# Tuning a nanobody against a cupin domain

The target is a cupin type-2 domain-containing protein from Eubacteriales.

Target sequence: MEKINVNDITEIMKRKALFTEGTMDSGILFYEPGETMTPHKHSNLDEIFYVISGKGIITIDGKDISIKEKDVMLSPHDESHGFTNDGDEKLVILQIKNTFVK

Starting nanobody (both chains are numbered sequentially): QVQLQESGGGLVQAGGSLRLSCAASERTLSRAWFGWFRQGPGKEREFAAAIYWRTGGAYYADSVKGRFTISRDNDKNTVYLQMNSLKPDDTAVYYCAATGGGGFVSARNPESYTYWGQGTQVTVSS

In silico complex, binder last:
């Protein structure tokens, strides 16, 4: 069993890798105010995002949707997604990916 | 291709105000950050303010927070920088910029910006 508390992550970084087991991968995404990951998609994996803290925008297939603490999102393969922190607080997101063979 | 043209610079006394404008040539930047950067005499270019075009979310450097306001007008495809309570240290060439590439973008980082205006001089006299 491996465990980490996100509040114990003190490094200044964009993504902290957490756990990888088989086809499953996880990490924590950090967006400071004014940061964007432009939309991108994957043909071979699905993703779940959980907003740990903060708020911002997820861009899904050309639509901007507000996100906030405790929002849970599924981004399946072939769906474009990106994140923007257009606010004044840090946005922290759990990312879980599952890779598959079609 | 986006072209950016700044205007509204000039000479102003300390404590005064100026409004800068940045006109964009095309409406291809709906998911872009627009930023104002400035370069004072003998200094490197530094971040002042940025706005996320689609939502109007704004972000400021600590040195201008509370004195400068960034805004945009969708119909005119224009970004504004309202500068109040100006100080001699605000003297600089002010550049408008817009992001345009893919990947990770930081609105405070000039390397994230693809399109740049030619700059407009702001001089604040004591």

All structures and effects described here come from a prediction model, and real binding may differ.

## Trial 1: Arg31 to Tyr, Ala107 to Arg

The nanobody's Arg31, in CDR1, touches target Thr59 and Gly62 and forms a salt bridge with Asp64. Ala107, in CDR3, sits against target Gly34, hydrogen bonded backbone to backbone. The pair comes out far behind the starting design in the prediction, with no reliable binding pose. Lost charge pairing or crowding near Gly34 could be responsible.

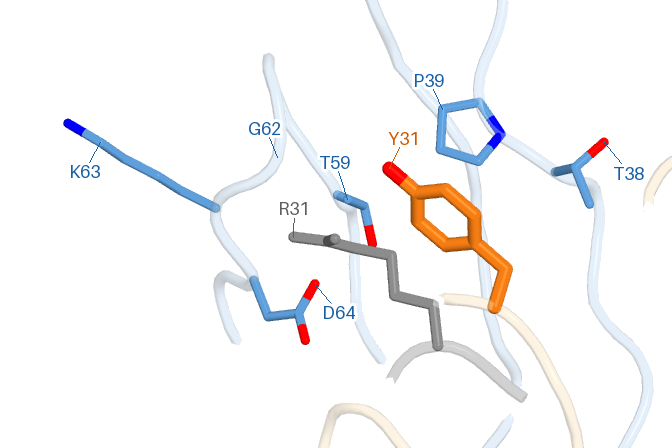
Arg31 to Tyr near target Thr59, Gly62 and Asp64, with the old side chain gray, the new one orange and target residues blue. Dashes in these pictures mark polar contacts in a single prediction; the text goes by what most predictions agree on, which may be fewer bonds.

## Trial 2: Tyr52 to Phe, Phe104 to Gly

Tyr52, in CDR2, rests on target Thr84 and Asp86, while Phe104, in CDR3, nestles among target Lys14, Tyr31, Glu35 and Met37. These mutations are predicted to destabilize the complex severely, leaving its arrangement uncertain. Deleting a well-surrounded aromatic ring seems costlier than deleting a hydroxyl, though neither is tested alone.

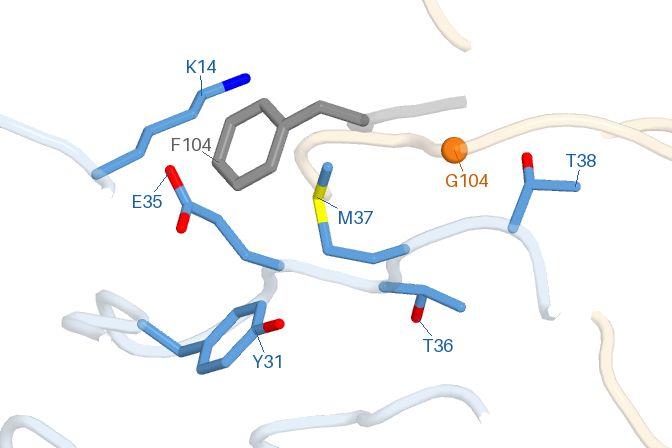
Phe104 to Gly, with target Lys14, Tyr31, Glu35 and Met37.

## Trial 3: Gly57 to Ala

Gly57, in CDR2, only grazes target Asp86. With alanine, the design comes out ahead in the prediction and becomes the parent for the next mutations.

The added methyl rests on Asp86. Nanobody Tyr59 gains contact with target Gly34 and hydrogen bonds to the backbone of Asp86 and Gly87, while nanobody Trp33 and Tyr52 shed some contacts. Alanine may fill a small gap and steady the loop.

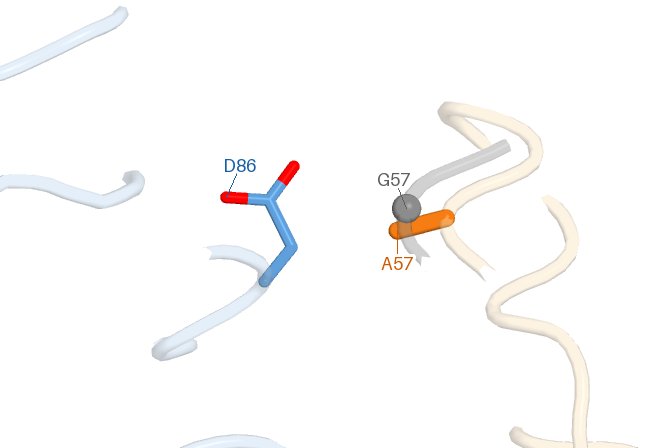
Gly57 to Ala beside target Asp86.

## Trial 4: Tyr52 to Phe, Gly103 to Asp

In this parent, Tyr52 touches and hydrogen bonds to target Thr84. Gly103, in CDR3, bonds through its backbone to target Thr38. The predicted effect is negative.

Phe52 keeps the contact but loses the hydrogen bond. Asp103 holds on to Thr38 and reaches target His40, but its neighbor Phe104 slips off target Met37. The missing hydroxyl or a poorly accommodated charge could explain the cost.

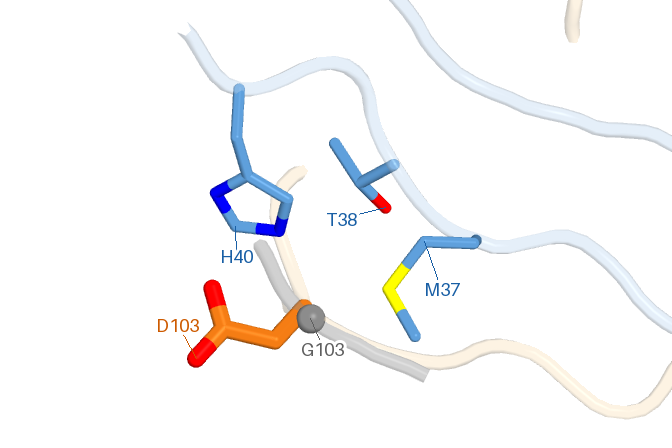
Gly103 to Asp near target Met37, Thr38 and His40.

## Trial 5: Trp33 to Ala

Trp33, in CDR1, lies against target Gly34 and hydrogen bonds to Thr36. Alanine is predicted to diminish binding sharply, and no dependable pose emerges. A methyl offers neither the indole's broad face nor its hydrogen bond donor, so this probably removes an anchor.

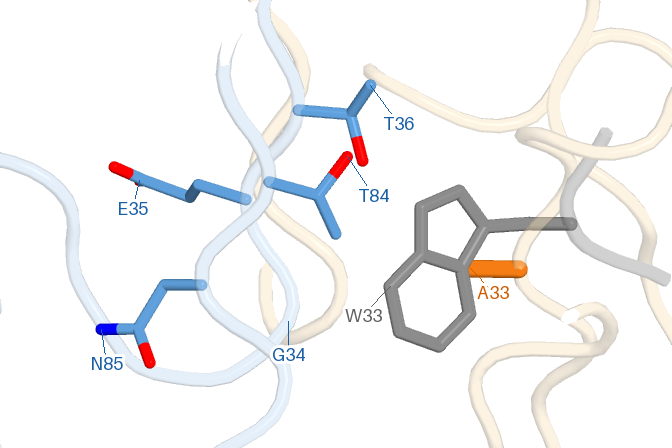
Trp33 to Ala near target Gly34 and Thr36.

## Trial 6: Ser106 to Asn

Ser106, in CDR3, brushes past target Gly34 and Glu35. The prediction is essentially unchanged, so serine stays. Asparagine makes fuller contact with Glu35 but adds no hydrogen bond, and this small gain apparently counts for little.

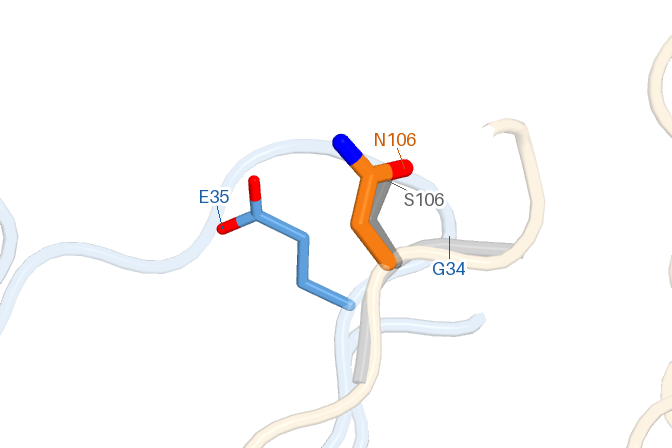
Ser106 to Asn beside target Gly34 and Glu35.

## Trial 7: Thr55 to Arg

Thr55, in CDR2, hydrogen bonds to target Asp86. Arginine is predicted to boost binding and joins Ala57 in the new parent.

Arg55 gives up Asp86 to lie across target Ile57 and Asp64 and hydrogen bond to Ser66. Nanobody Tyr52 also picks up a hydrogen bond to Asp64. A long, flexible side chain likely suits these strands because its stem can cover hydrophobic surface while its positive tip finds polar partners near an acidic residue.

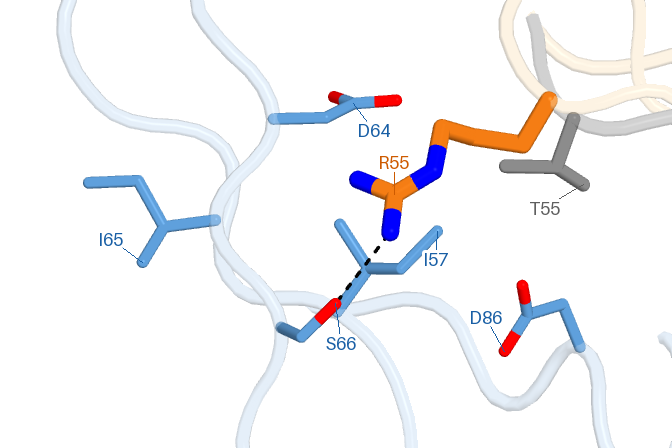
Thr55 to Arg, with target Ile57, Asp64, Ser66 and Asp86.

## Trial 8: Tyr59 to Trp

Tyr59, in CDR2, now touches target Pro33, Gly34 and Asp86 and hydrogen bonds to the backbone at Gly34 and Asn85 through Gly87. Tryptophan comes out well behind in the prediction.

It keeps Pro33 and Gly34 but trades Asp86 for Gly87 and Asp88, losing the hydrogen bonds. The larger ring system probably cannot sit where tyrosine does.

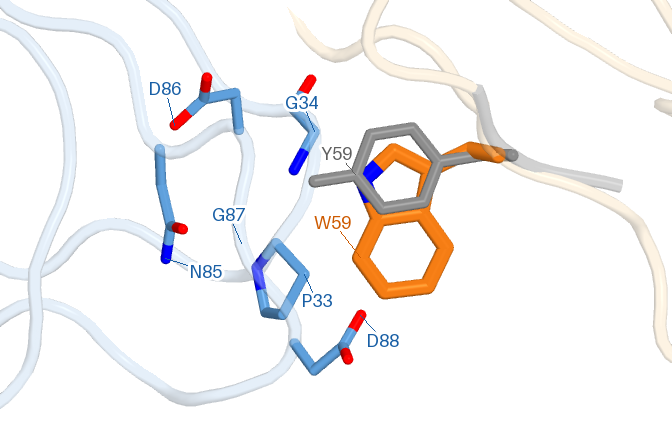
Tyr59 to Trp among target Pro33, Gly34 and Asn85 through Asp88.

## Trial 9: Tyr59 to Val

Valine takes the place of the same tyrosine, which spans the target's Pro33 and Asp86 loops. The predicted effect is strongly negative. Val59 touches only Pro33, suggesting that a short, branched side chain cannot bridge the two.

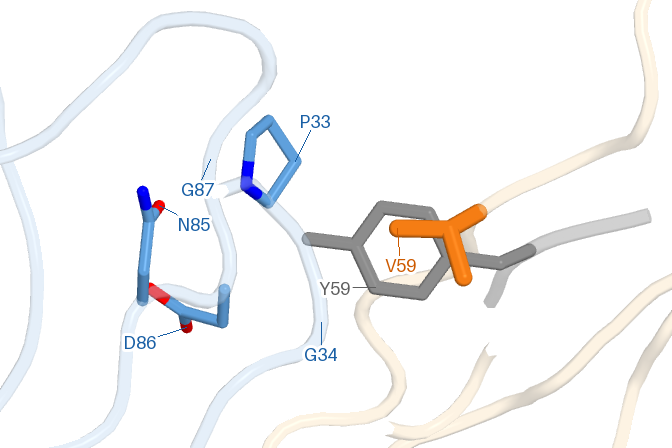
Tyr59 to Val, with target Pro33, Gly34 and Asp86.

## Trial 10: Arg55 to His

Arg55 covers target Ile57 and Asp64 and bonds to Ser66. Histidine is predicted to destabilize the complex greatly.

His55 hydrogen bonds to Asp64 but reaches neither Ile57 nor Ser66, and nanobody Tyr52 loses both Ile57 and Asp64. Nanobody Arg31 regains some contacts without making up the difference. The shorter, mostly neutral ring seems to disturb the whole CDR2 cluster.

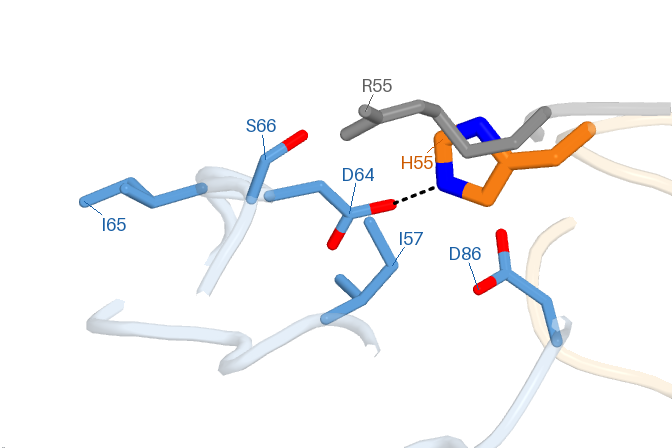
Arg55 to His near target Ile57, Asp64 and Ser66.

## Trial 11: Ala107 to Arg

This mutation from trial 1 now appears alone, replacing the alanine that sits against target Gly34 and bonds to its backbone. It falls far behind the parent in the prediction, with no trustworthy pose. The close backbone approach probably leaves no room for arginine, which could by itself account for the first trial's result.

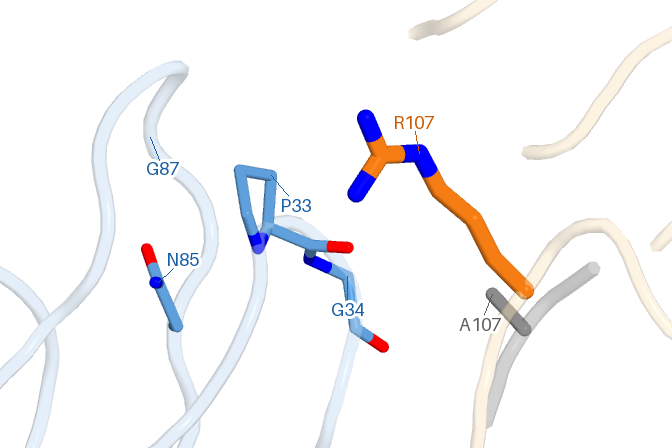
Ala107 to Arg beside target Pro33 and Gly34.

## Trial 12: Arg31 to Thr, Val105 to Ile

By now the nanobody's Arg31 has no stable contact with the target. Val105, in CDR3, rests on target Thr36 and pairs with its backbone. Together the mutations are predicted to stabilize the complex, and both carry forward.

Ile105 keeps that pairing and extends to target Thr38, while Thr31 remains out of steady contact. Nanobody Leu29 now meets target Gly62, and Arg55 bonds to the backbone of Asp64. Isoleucine plausibly adds surface while retaining a strand-friendly branched shape, but the two mutations' contributions cannot be separated.

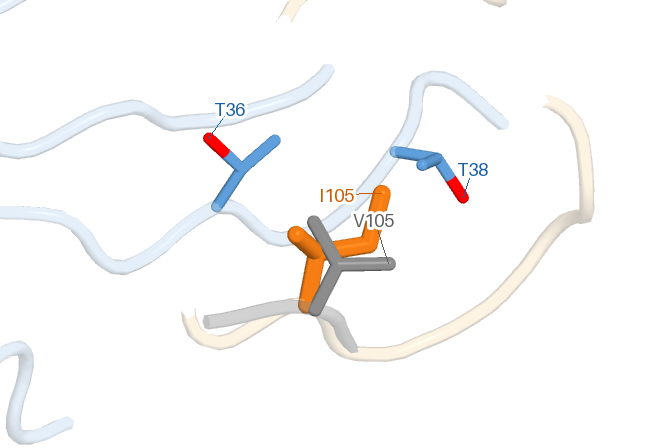
Val105 to Ile over target Thr36 and Thr38.

## Trial 13: Tyr52 to Phe, Ala58 to Ser

Tyr52 touches target Ile57, Asp64 and Thr84 and hydrogen bonds to Asp64. Ala58, also in CDR2, has no lasting target contact. The predicted effect is neutral, and neither mutation is kept.

Phe52 holds Ile57 and Thr84 but lets go of Asp64, and Ser58 finds no partner. The hydroxyl looks dispensable here, which casts suspicion on Gly104 and Asp103 in trials 2 and 4, although those had different parents.

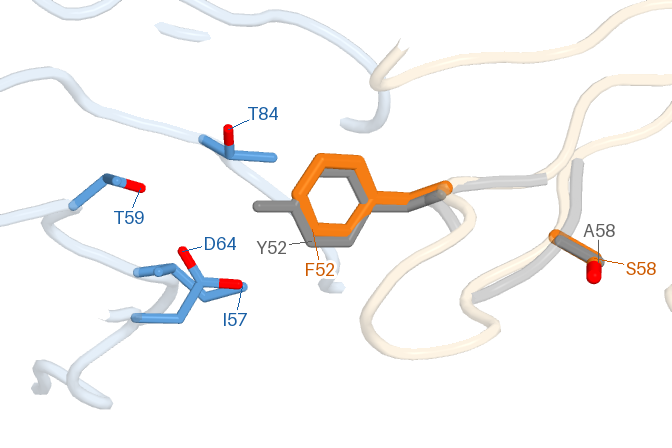
Tyr52 to Phe and Ala58 to Ser, with target Ile57, Asp64 and Thr84.

## Trial 14: Tyr59 to Phe

Tyr59 rests on target Pro33, Gly34 and Asp86, bonding to the backbone from Asn85 through Gly87. Phenylalanine comes out level in the prediction, so the parent stands.

The hydrogen bonds vanish, yet the ring keeps its contacts and adds Gly87. Taken with tryptophan and valine, this suggests that ring size and fit matter more than the hydroxyl.

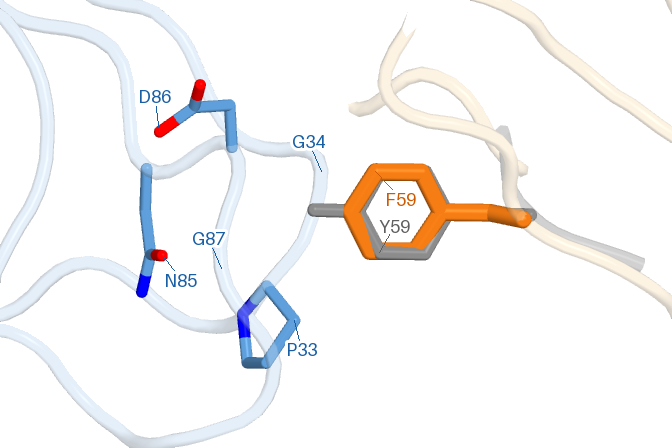
Tyr59 to Phe among target Pro33, Gly34, Asp86 and Gly87.

## Trial 15: Gly103 to Pro

Gly103 holds target Thr38 through backbone hydrogen bonds. Proline leaves predicted binding about where it was and is not adopted.

The bonds survive, nanobody Gly102 adds another to Thr38, and Phe104 loses target Met37. The loop evidently tolerates a rigid residue. Since Asp103 also came with that loss of Met37, the loss alone is unlikely to explain trial 4.

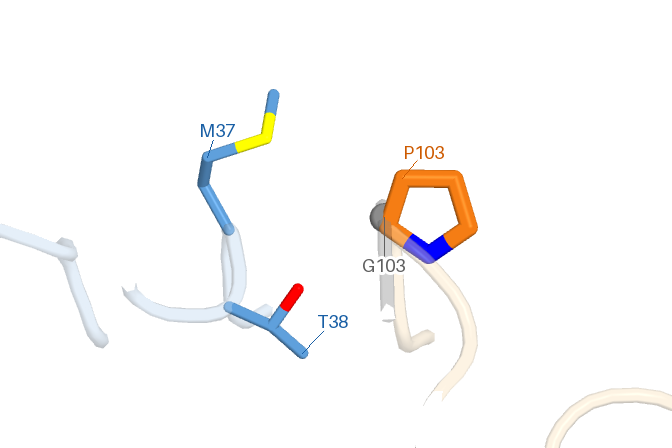
Gly103 to Pro beside target Met37 and Thr38.

## Trial 16: Arg55 to Tyr, Ile105 to His

Arg55 lies on target Ile57 and bonds to Ser66 and the Asp64 backbone. Ile105 covers target Thr36 and Thr38. The pair is predicted to diminish binding substantially.

Tyr55 keeps Ile57 and Asp64 but misses Ser66, and nanobody Tyr52 loses Ile57 and Asp64, as it did with His55. His105 retains its backbone bond but no longer rests on Thr36. A ring at 55 may displace Tyr52, though either mutation could be responsible.

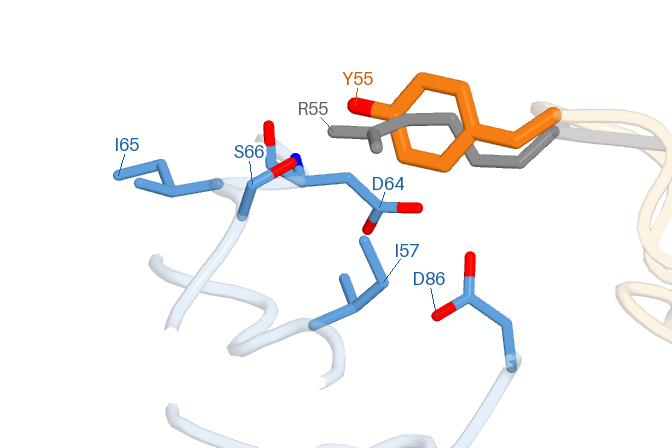
Arg55 to Tyr near target Ile57, Asp64 and Ser66.

## What this target wants

The best design comes from trial 12 and combines Arg31 to Thr, Thr55 to Arg, Gly57 to Ala and Val105 to Ile. It comes out far ahead of the start in the prediction, with a confidently modelled interface.

Final nanobody: QVQLQESGGGLVQAGGSLRLSCAASERTLSTAWFGWFRQGPGKEREFAAAIYWRRGAAYYADSVKGRFTISRDNDKNTVYLQMNSLKPDDTAVYYCAATGGGGFISARNPESYTYWGQGTQVTVSS

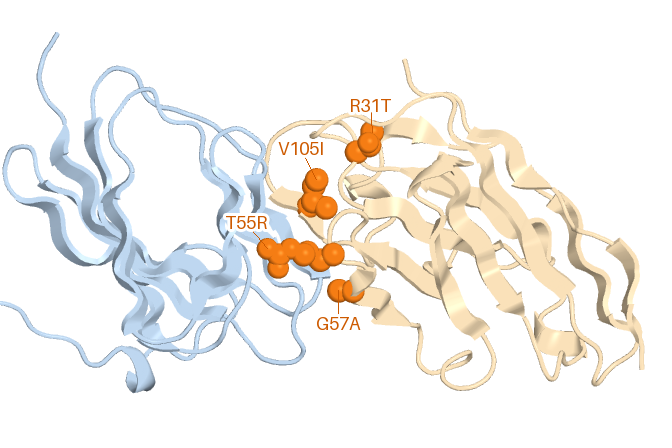
The final complex, with the target pale blue, the nanobody pale orange and the mutated side chains as orange spheres.

The predictions favor a CDR3 that pairs its backbone with target Gly34, Thr36 and Thr38 through nanobody positions 107, 105 and 103. That stretch does best with a small residue at 107, a branched hydrophobic one at 105, and glycine or proline at 103. Phe104 and CDR1's Trp33 appear to be the aromatic anchors.

In CDR2, they favor a long, positive arginine at 55, reaching over target Ile57 to Ser66, and a compact alanine at 57, against target Asp86. Positions 52 and 59 suit a six-membered aromatic ring, with the hydroxyl apparently optional.

The predictions argue against stripping Trp33, putting arginine at 107 or histidine at 55, and making 59 much larger or smaller. Glycine at 104, aspartate at 103, tyrosine at 55 and histidine at 105 also look risky, though each is seen only alongside another mutation.